Side-chain changes in a minibinder against ribosomal protein uS10m

The surface this binder covers is an exposed β-strand with its flanking loops and a neighbouring helix, on small ribosomal subunit protein uS10m from Rhabditida.

Target sequence: MDKLYSKVNLEVRGHDKAVLRSYTTFLQTACHHLSIQCTPVEILGYIRWIQPLLRSKFVHKKYKLHYETRTYIRRMSIKNVTGSTMSTFLEYIERNIPEGVAMKVNSEEIVDLPPMIKNSMQKLIGN

Starting 68-residue binder: QRFSFEEVVRRFGGPWPPADAPAPDAPPPPNSRILDLYFARQPGSNLLYVFEQVARDELELLRVRRRQ

A model of the two together, with the target as the first chain:
């Protein structure tokens, strides 16, 4: 009774393009090692962050210092993985997340039947 | 134990924008369940924080892992 994930969407964000490219290459390689079907990496550009450098008590707070950081975004998906494979994969990629990278894992688990029908069938079978 | 995205960025670091991270546009297919996990590794830290998103701007801390 292993779980089945029809689709797992991976989104990684980071401030360094080279680090992000390296990690997405690692993700692709990990998928191949585990015989997981995956999509190509989708490169989405970046989001700008404006951050103050100092918390000043100056009279005119609008003259405080700022700098810009860029958050680059890449996505990929994997398809049709069992719960056991997903656990192995997740532990592996989790241990190897580089410094300064954030990742979102969006998993779509197939639950074979609607809950109402599944519950009825389970009652009939599982005496 | 719930955090907003802004709190996660402020307290734990990471390149997530606060509050405006897009949710998936399409509803899941029938007979499906969704699980959203967020991983953040602070610069200069051995710690990895793993969150589950439980609502649009609510994250629960699931685990913290030590690295090196």
């Amino acid at each position: 009774m292993d779980k089945l994930y029809s689709k797992v969407n991976l989104e990684v964000r980071g401030h360094d393009k080279a680090v992000l490219r390296s990690y997405t290459t690692f993700l692709q390689t990990a998928c191949h090692h585990l015989s997981i079907q995956c999509t190509p990496v989708e490169i989405l550009g970046y989001i700008r962050w404006i951050q103050p450098l100092l918390r000043s008590k100056f009279v005119h707070k609008k003259y405080k210092l700022h700098y810009e950081t860029r958050t680059y975004i890449r996505r990929m998906s994997i398809k049709n993985v069992t719960g056991s494979t997903m656990s192995t994969f997740l532990e592996y990629i989790e241990r190897n997340i580089p410094e300064g990278v954030a990742m979102k894992v969006n998993s779509e688990e197939i639950v074979d039947l609607p809950p109402m029908i599944k519950n009825s069938m389970q009652k009939l079978i599982g005496n | 134990q719930r955090f907003s995205f802004e709190e996660v960025v402020r307290r734990f670091g990471g390149p997530w924008p606060p509050a405006d991270a897009p949710a998936p546009d399409a509803p899941p297919p029938p007979n499906s369940r969704i699980l959203d996990l967020y991983f953040a590794r602070q610069p200069g830290s051995n710690l990895l924080y793993v969150f589950e998103q439980v609502a649009r701007d609510e994250l629960e801390l699931l685990r913290v892992r030590r690295r090196q």

The binder's first strand pairs with the target strand from M103 to E109, while its third strand faces the target helix at E94 and R95. All structures and effects on binding described here come from computation, not experiment.

The first trial is N31Y. Binder loop residue N31 makes a backbone hydrogen bond with target V111 and rests against D112. The variant is predicted to bind about as well as the start, which remains the running best. Tyrosine keeps both contacts and reaches target L113, to no evident benefit.

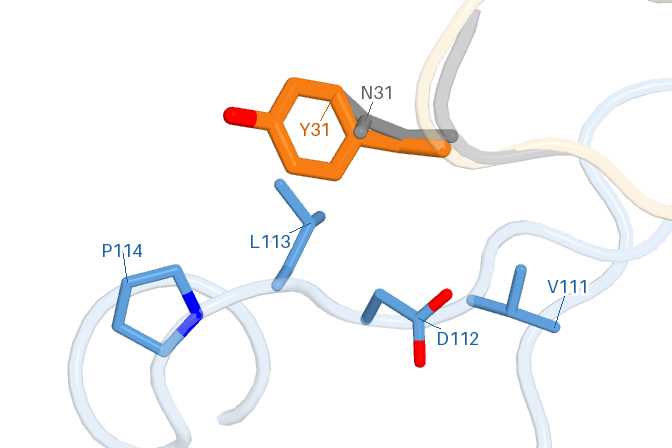
N31Y beside target V111, D112, L113 and P114, with the old side chain gray, the new one orange and target residues blue. These views use one predicted model apiece and draw its polar contacts as dashes; the discussion ignores those that don't recur across predictions.

N31W replaces the same asparagine beside target V111 and D112. Predicted binding stays put. Tryptophan adds a backbone bond to D112 and touches target L113, P114 and I117, so covering more of this stretch seems to be worth little.

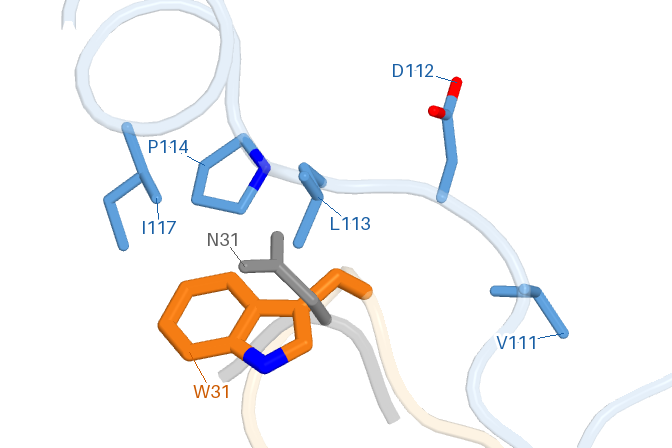
N31W with target V111, D112, L113, P114 and I117.

Next, N31D is paired with L35G, in the first strand, where L35 shares a backbone bond with target S107. With both, the binder is expected to bind more tightly, and this becomes the running best. D31 trades its old contacts for a salt bridge to target K104, while G35 makes no stable contact. The bridge may help, but several strand contacts disappear, and neither change can be credited alone.

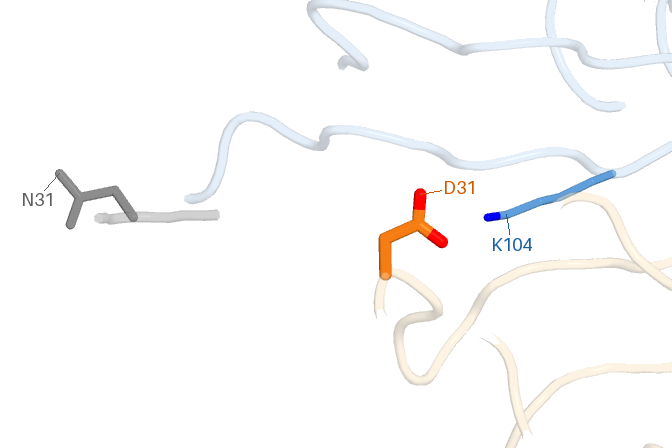
N31D and target K104, with the old binder superposed on the new pose.

D36F replaces a first-strand aspartate that forms a salt bridge with target K104 and a hydrogen bond with N106. Once it is in, computed affinity is far lower. F36 lies against K104, but both polar interactions go, as does the bridge from binder D31. Perhaps the ring is too bulky here and disturbs its neighbours.

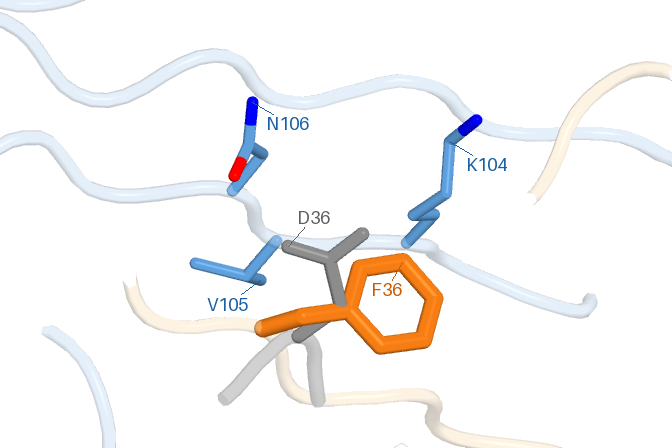
D36F with target K104, V105 and N106.

W16K and R41M come together. Binder loop residue W16 leans on target R13 and A102, while first-strand R41 lies along target I97 to E99 and hydrogen-bonds to the backbone of I97, G100 and V101. The resulting sequence is modelled as binding far more loosely. It cannot be placed reliably on the target, possibly because two separate footholds are weakened at once.

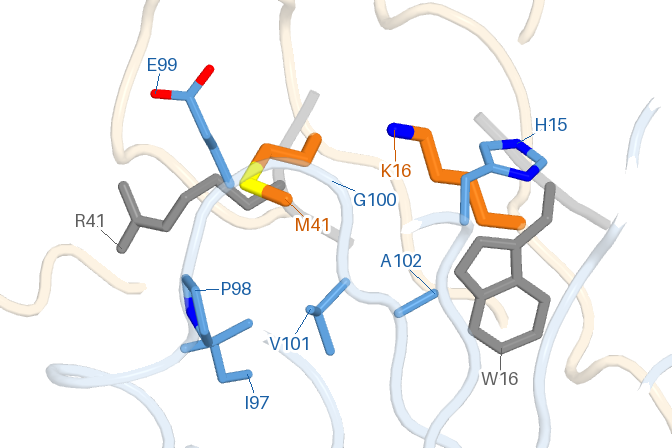
R41M and W16K superposed on the earlier pose, with target H15 and I97 through A102.

R67L changes a binder loop residue that has no stable target contact in the running best. Predicted affinity improves, and the change is carried forward. L67 settles against target R95, as does binder R65. Leucine probably suits the aliphatic stem of R95 better than another positive charge does.

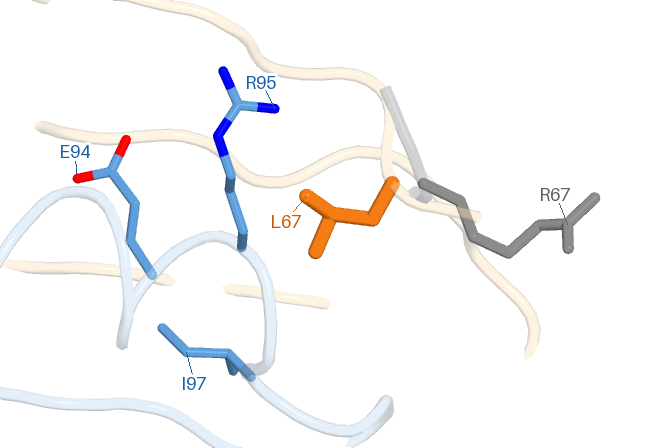
R67L with target E94, R95 and I97.

D36I returns to the aspartate that engages target K104 and N106. This variant is likely to bind about as well as the running best, and is not kept. Isoleucine touches both residues, and binder R33 regains its bonds to target E109. The charge at 36 thus looks dispensable, suggesting that phenylalanine's trouble is size or shape.

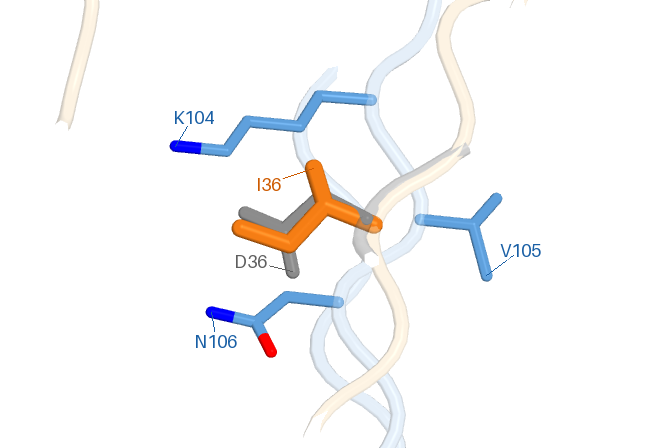
D36I with target K104, V105 and N106.

L37P alters the middle of the first strand, where L37 pairs with the backbone of target V105. Predicted binding goes down sharply. Proline keeps a backbone bond to V105 and presses against it, but the pose shifts. Its constrained ring and missing amide hydrogen probably fit poorly in a paired strand.

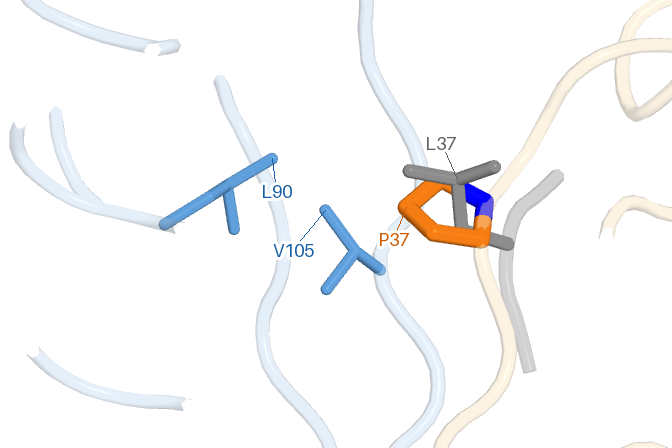
L37P with target L90 and V105.

D31G comes with A40L. Binder D31 bridges to target K104 but sits near the like-charged E11, and first-strand A40 only grazes target V101. The binder is expected to bind more tightly, and both changes join the running best. G31 bonds to the backbone of target V111 and D112, binder R33 re-engages target E109, and L40 merely brushes target V101 and A102. Glycine may relieve repulsion and let the loop settle, though its effect cannot be separated from leucine's.

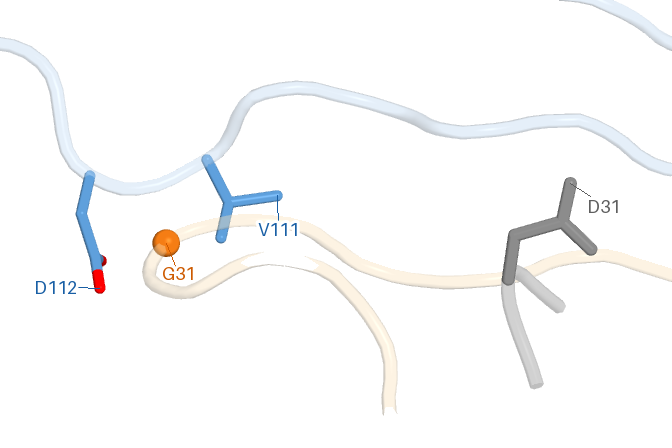
D31G with target V111 and D112, the old binder superposed on the new pose.

F39R and R41H both alter the first strand. F39 sits against target E94, M103 and V105, and R41 follows the target loop from I97. With these in place, computed affinity is far lower. R39 gains a salt bridge to E94 but loses the packing against M103 and V105, while H41 keeps the loop contacts. Losing the ring's hydrophobic contact is a plausible cause, although histidine may contribute.

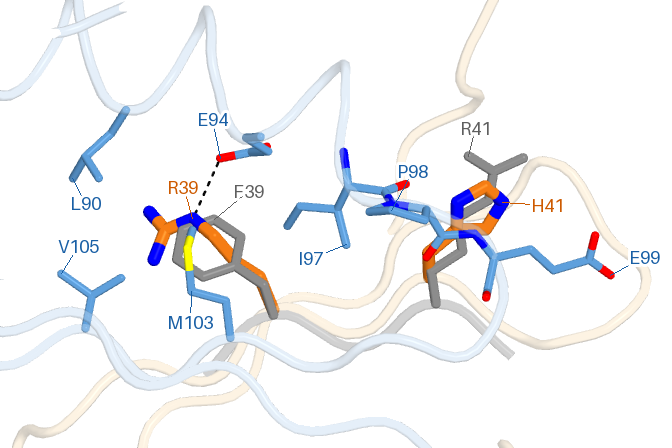
R41H and F39R with target L90, E94, I97, P98, E99, M103 and V105.

I34A and R63M replace a first-strand isoleucine touching target E108 and a third-strand arginine bridging to target E94. This sequence is predicted to bind more loosely. Neither new residue holds a contact, and backbone bonds from binder G31 and R33 also go, so either change could be responsible.

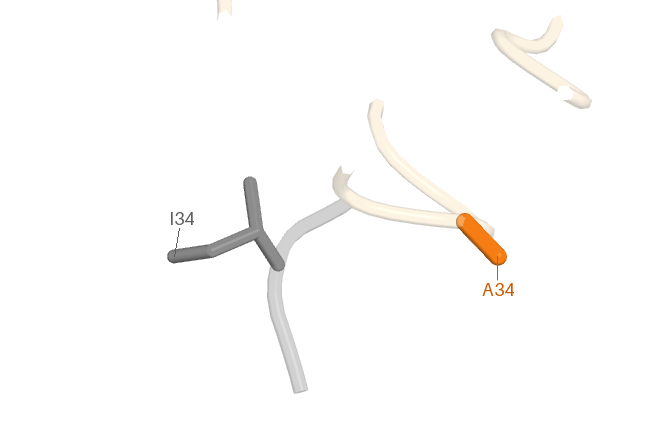
I34A, with the old binder superposed on the new pose.

R33V is combined with R41I. First-strand R33 holds target E109 through a backbone bond and a salt bridge, while R41 spans target I97 to V101. Modelled affinity diminishes against the running best. V33 makes no lasting contact, I41 only skims the loop, and binder G44 loses its bond to target E99. These short, branched side chains presumably lack arginine's reach and hydrogen bonding.

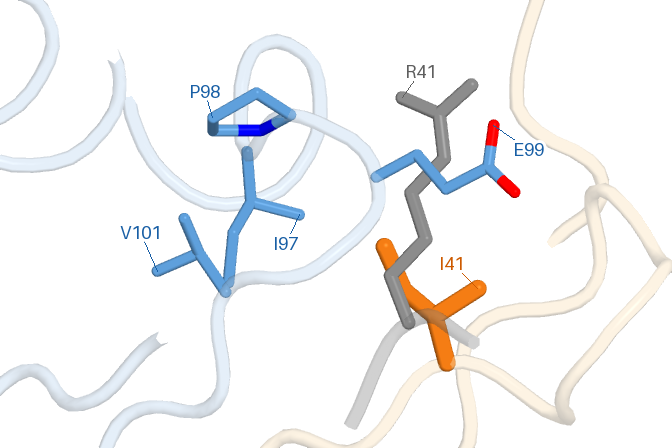
R41I with target I97, P98, E99 and V101.

G44H adds a side chain to a binder loop residue whose backbone bonds to target E99. The variant is likely to bind about as well as the running best, which stands. The bond survives, as is reasonable for an interaction that needs no side chain.

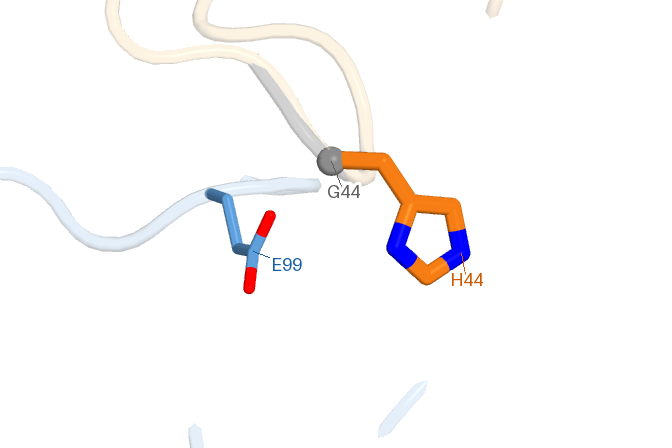
G44H with target E99.

I34L and R41A change the residues lying against target E108 and the target's I97 loop, respectively. Predicted binding falls steeply, and no dependable pose emerges. I34L is chemically mild, so suspicion falls on removing the long arginine, but the pair does not prove it.

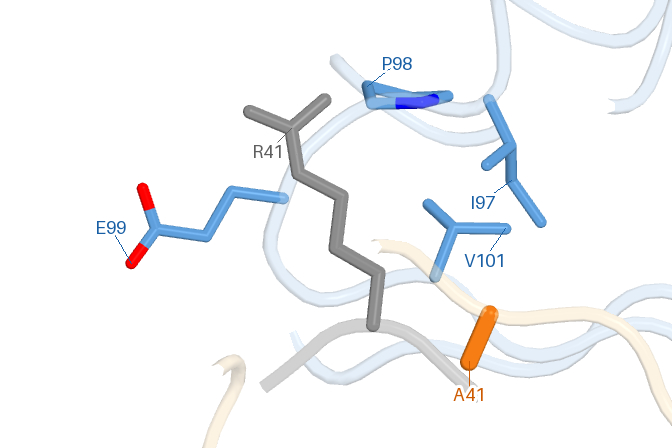
R41A with target I97, P98, E99 and V101.

R65V removes a third-strand arginine that bridges to target E91 and E94 while lying near the positive R95. The binder is expected to bind about as tightly, and the running best is unchanged. Valine makes only glancing contact with E94 and R95. Relief from repulsion may offset the lost bridges.

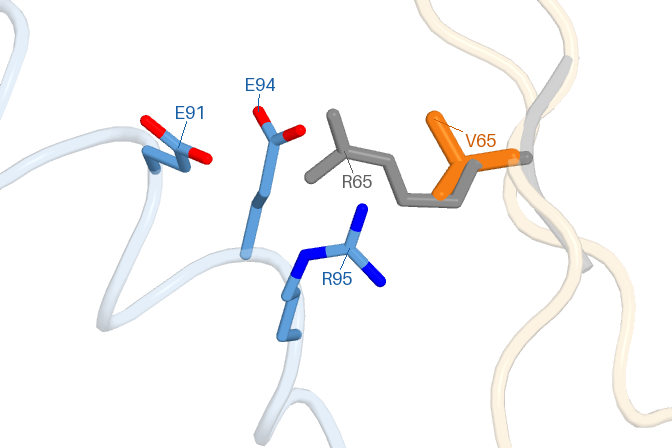
R65V with target E91, E94 and R95.

R33E reverses the charge facing target E109, while S45G trims a loop serine that grazes target E99. Once both are in, computed affinity is lower. G45 still grazes E99, but E33 disengages, and binder G31 and I34 lose their contacts too. Repulsion from E109 may loosen this end of the strand, though S45G could share the blame.

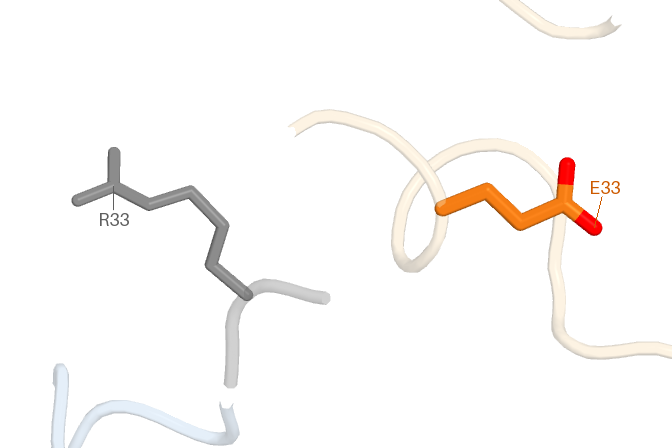
R33E, with the old binder superposed on the new pose.

R63L and R65Q replace both arginines that bridge to target E94. The sequence is predicted to bind far more loosely. L63 has no stable contact and Q65 scarcely reaches E94. Since R65V is tolerated, the likelier cause is losing R63, or losing both charges together.

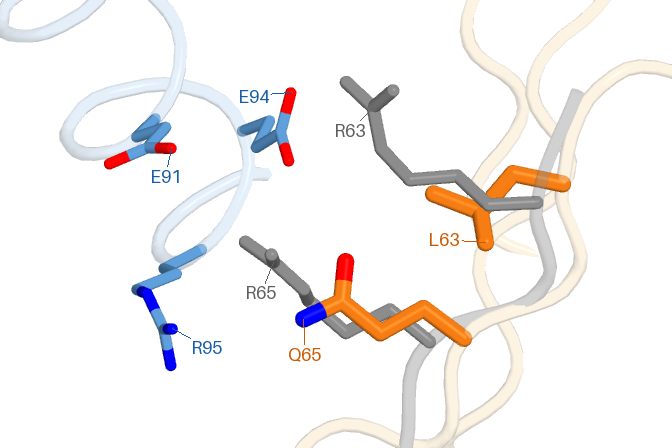
R65Q and R63L with target E91, E94 and R95.

S45K and R63G change the serine near target E99 and one arginine bridging to target E94. Modelled affinity is greatly diminished. K45 hardly meets E99, G63 contacts nothing steadily, and binder R65 loses its bridge to target E91. Glycine may loosen the third strand as well as removing a charge, although S45K is not tested alone.

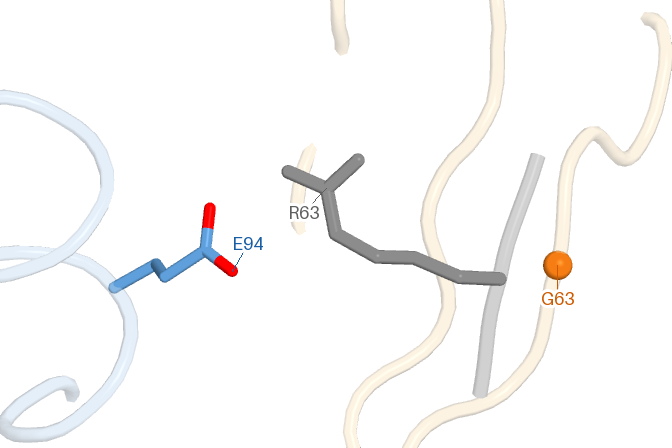
R63G with target E94.

The overall best is the design reached with D31G and A40L. It differs from the start by N31G, L35G, A40L and R67L, and is predicted to bind far better, with a confidently modelled interface.

Final sequence: QRFSFEEVVRRFGGPWPPADAPAPDAPPPPGSRIGDLYFLRQPGSNLLYVFEQVARDELELLRVRRLQ

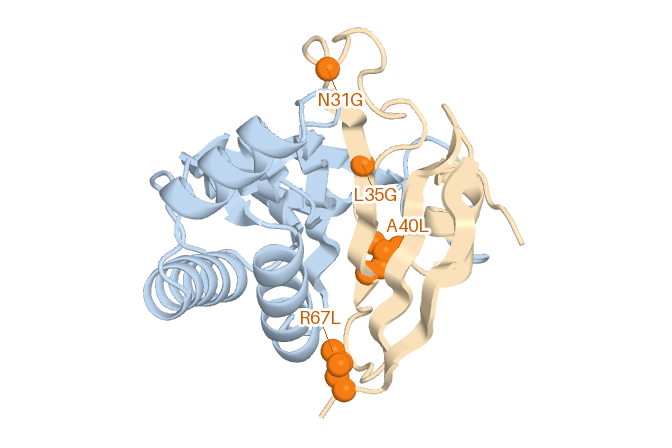
The final complex, with the target pale blue, the binder pale orange and side chains that differ from the start as orange spheres.

The predictions favor a binder whose residues 33 to 41 pair with the target's exposed strand, with P15 and W16 covering target R13 and A102. They favor phenylalanine at 39 against target M103 and V105, and arginines at 33, 41 and 63 for target E109, the I97 loop and E94, respectively, though these preferences all rest on paired changes. Leucine at 67, beside target R95, is the one gain isolated by a single change. Glycines at 31 and 35 and leucine at 40 belong to favored pairs.

Binder position 36 accepts aspartate or isoleucine, 44 accepts histidine, and 65 accepts valine with R63 present, while aromatics at 31 add nothing evident. The predictions argue against proline at 37, phenylalanine at 36, shortening R41, and leaving target E94 without a positive partner.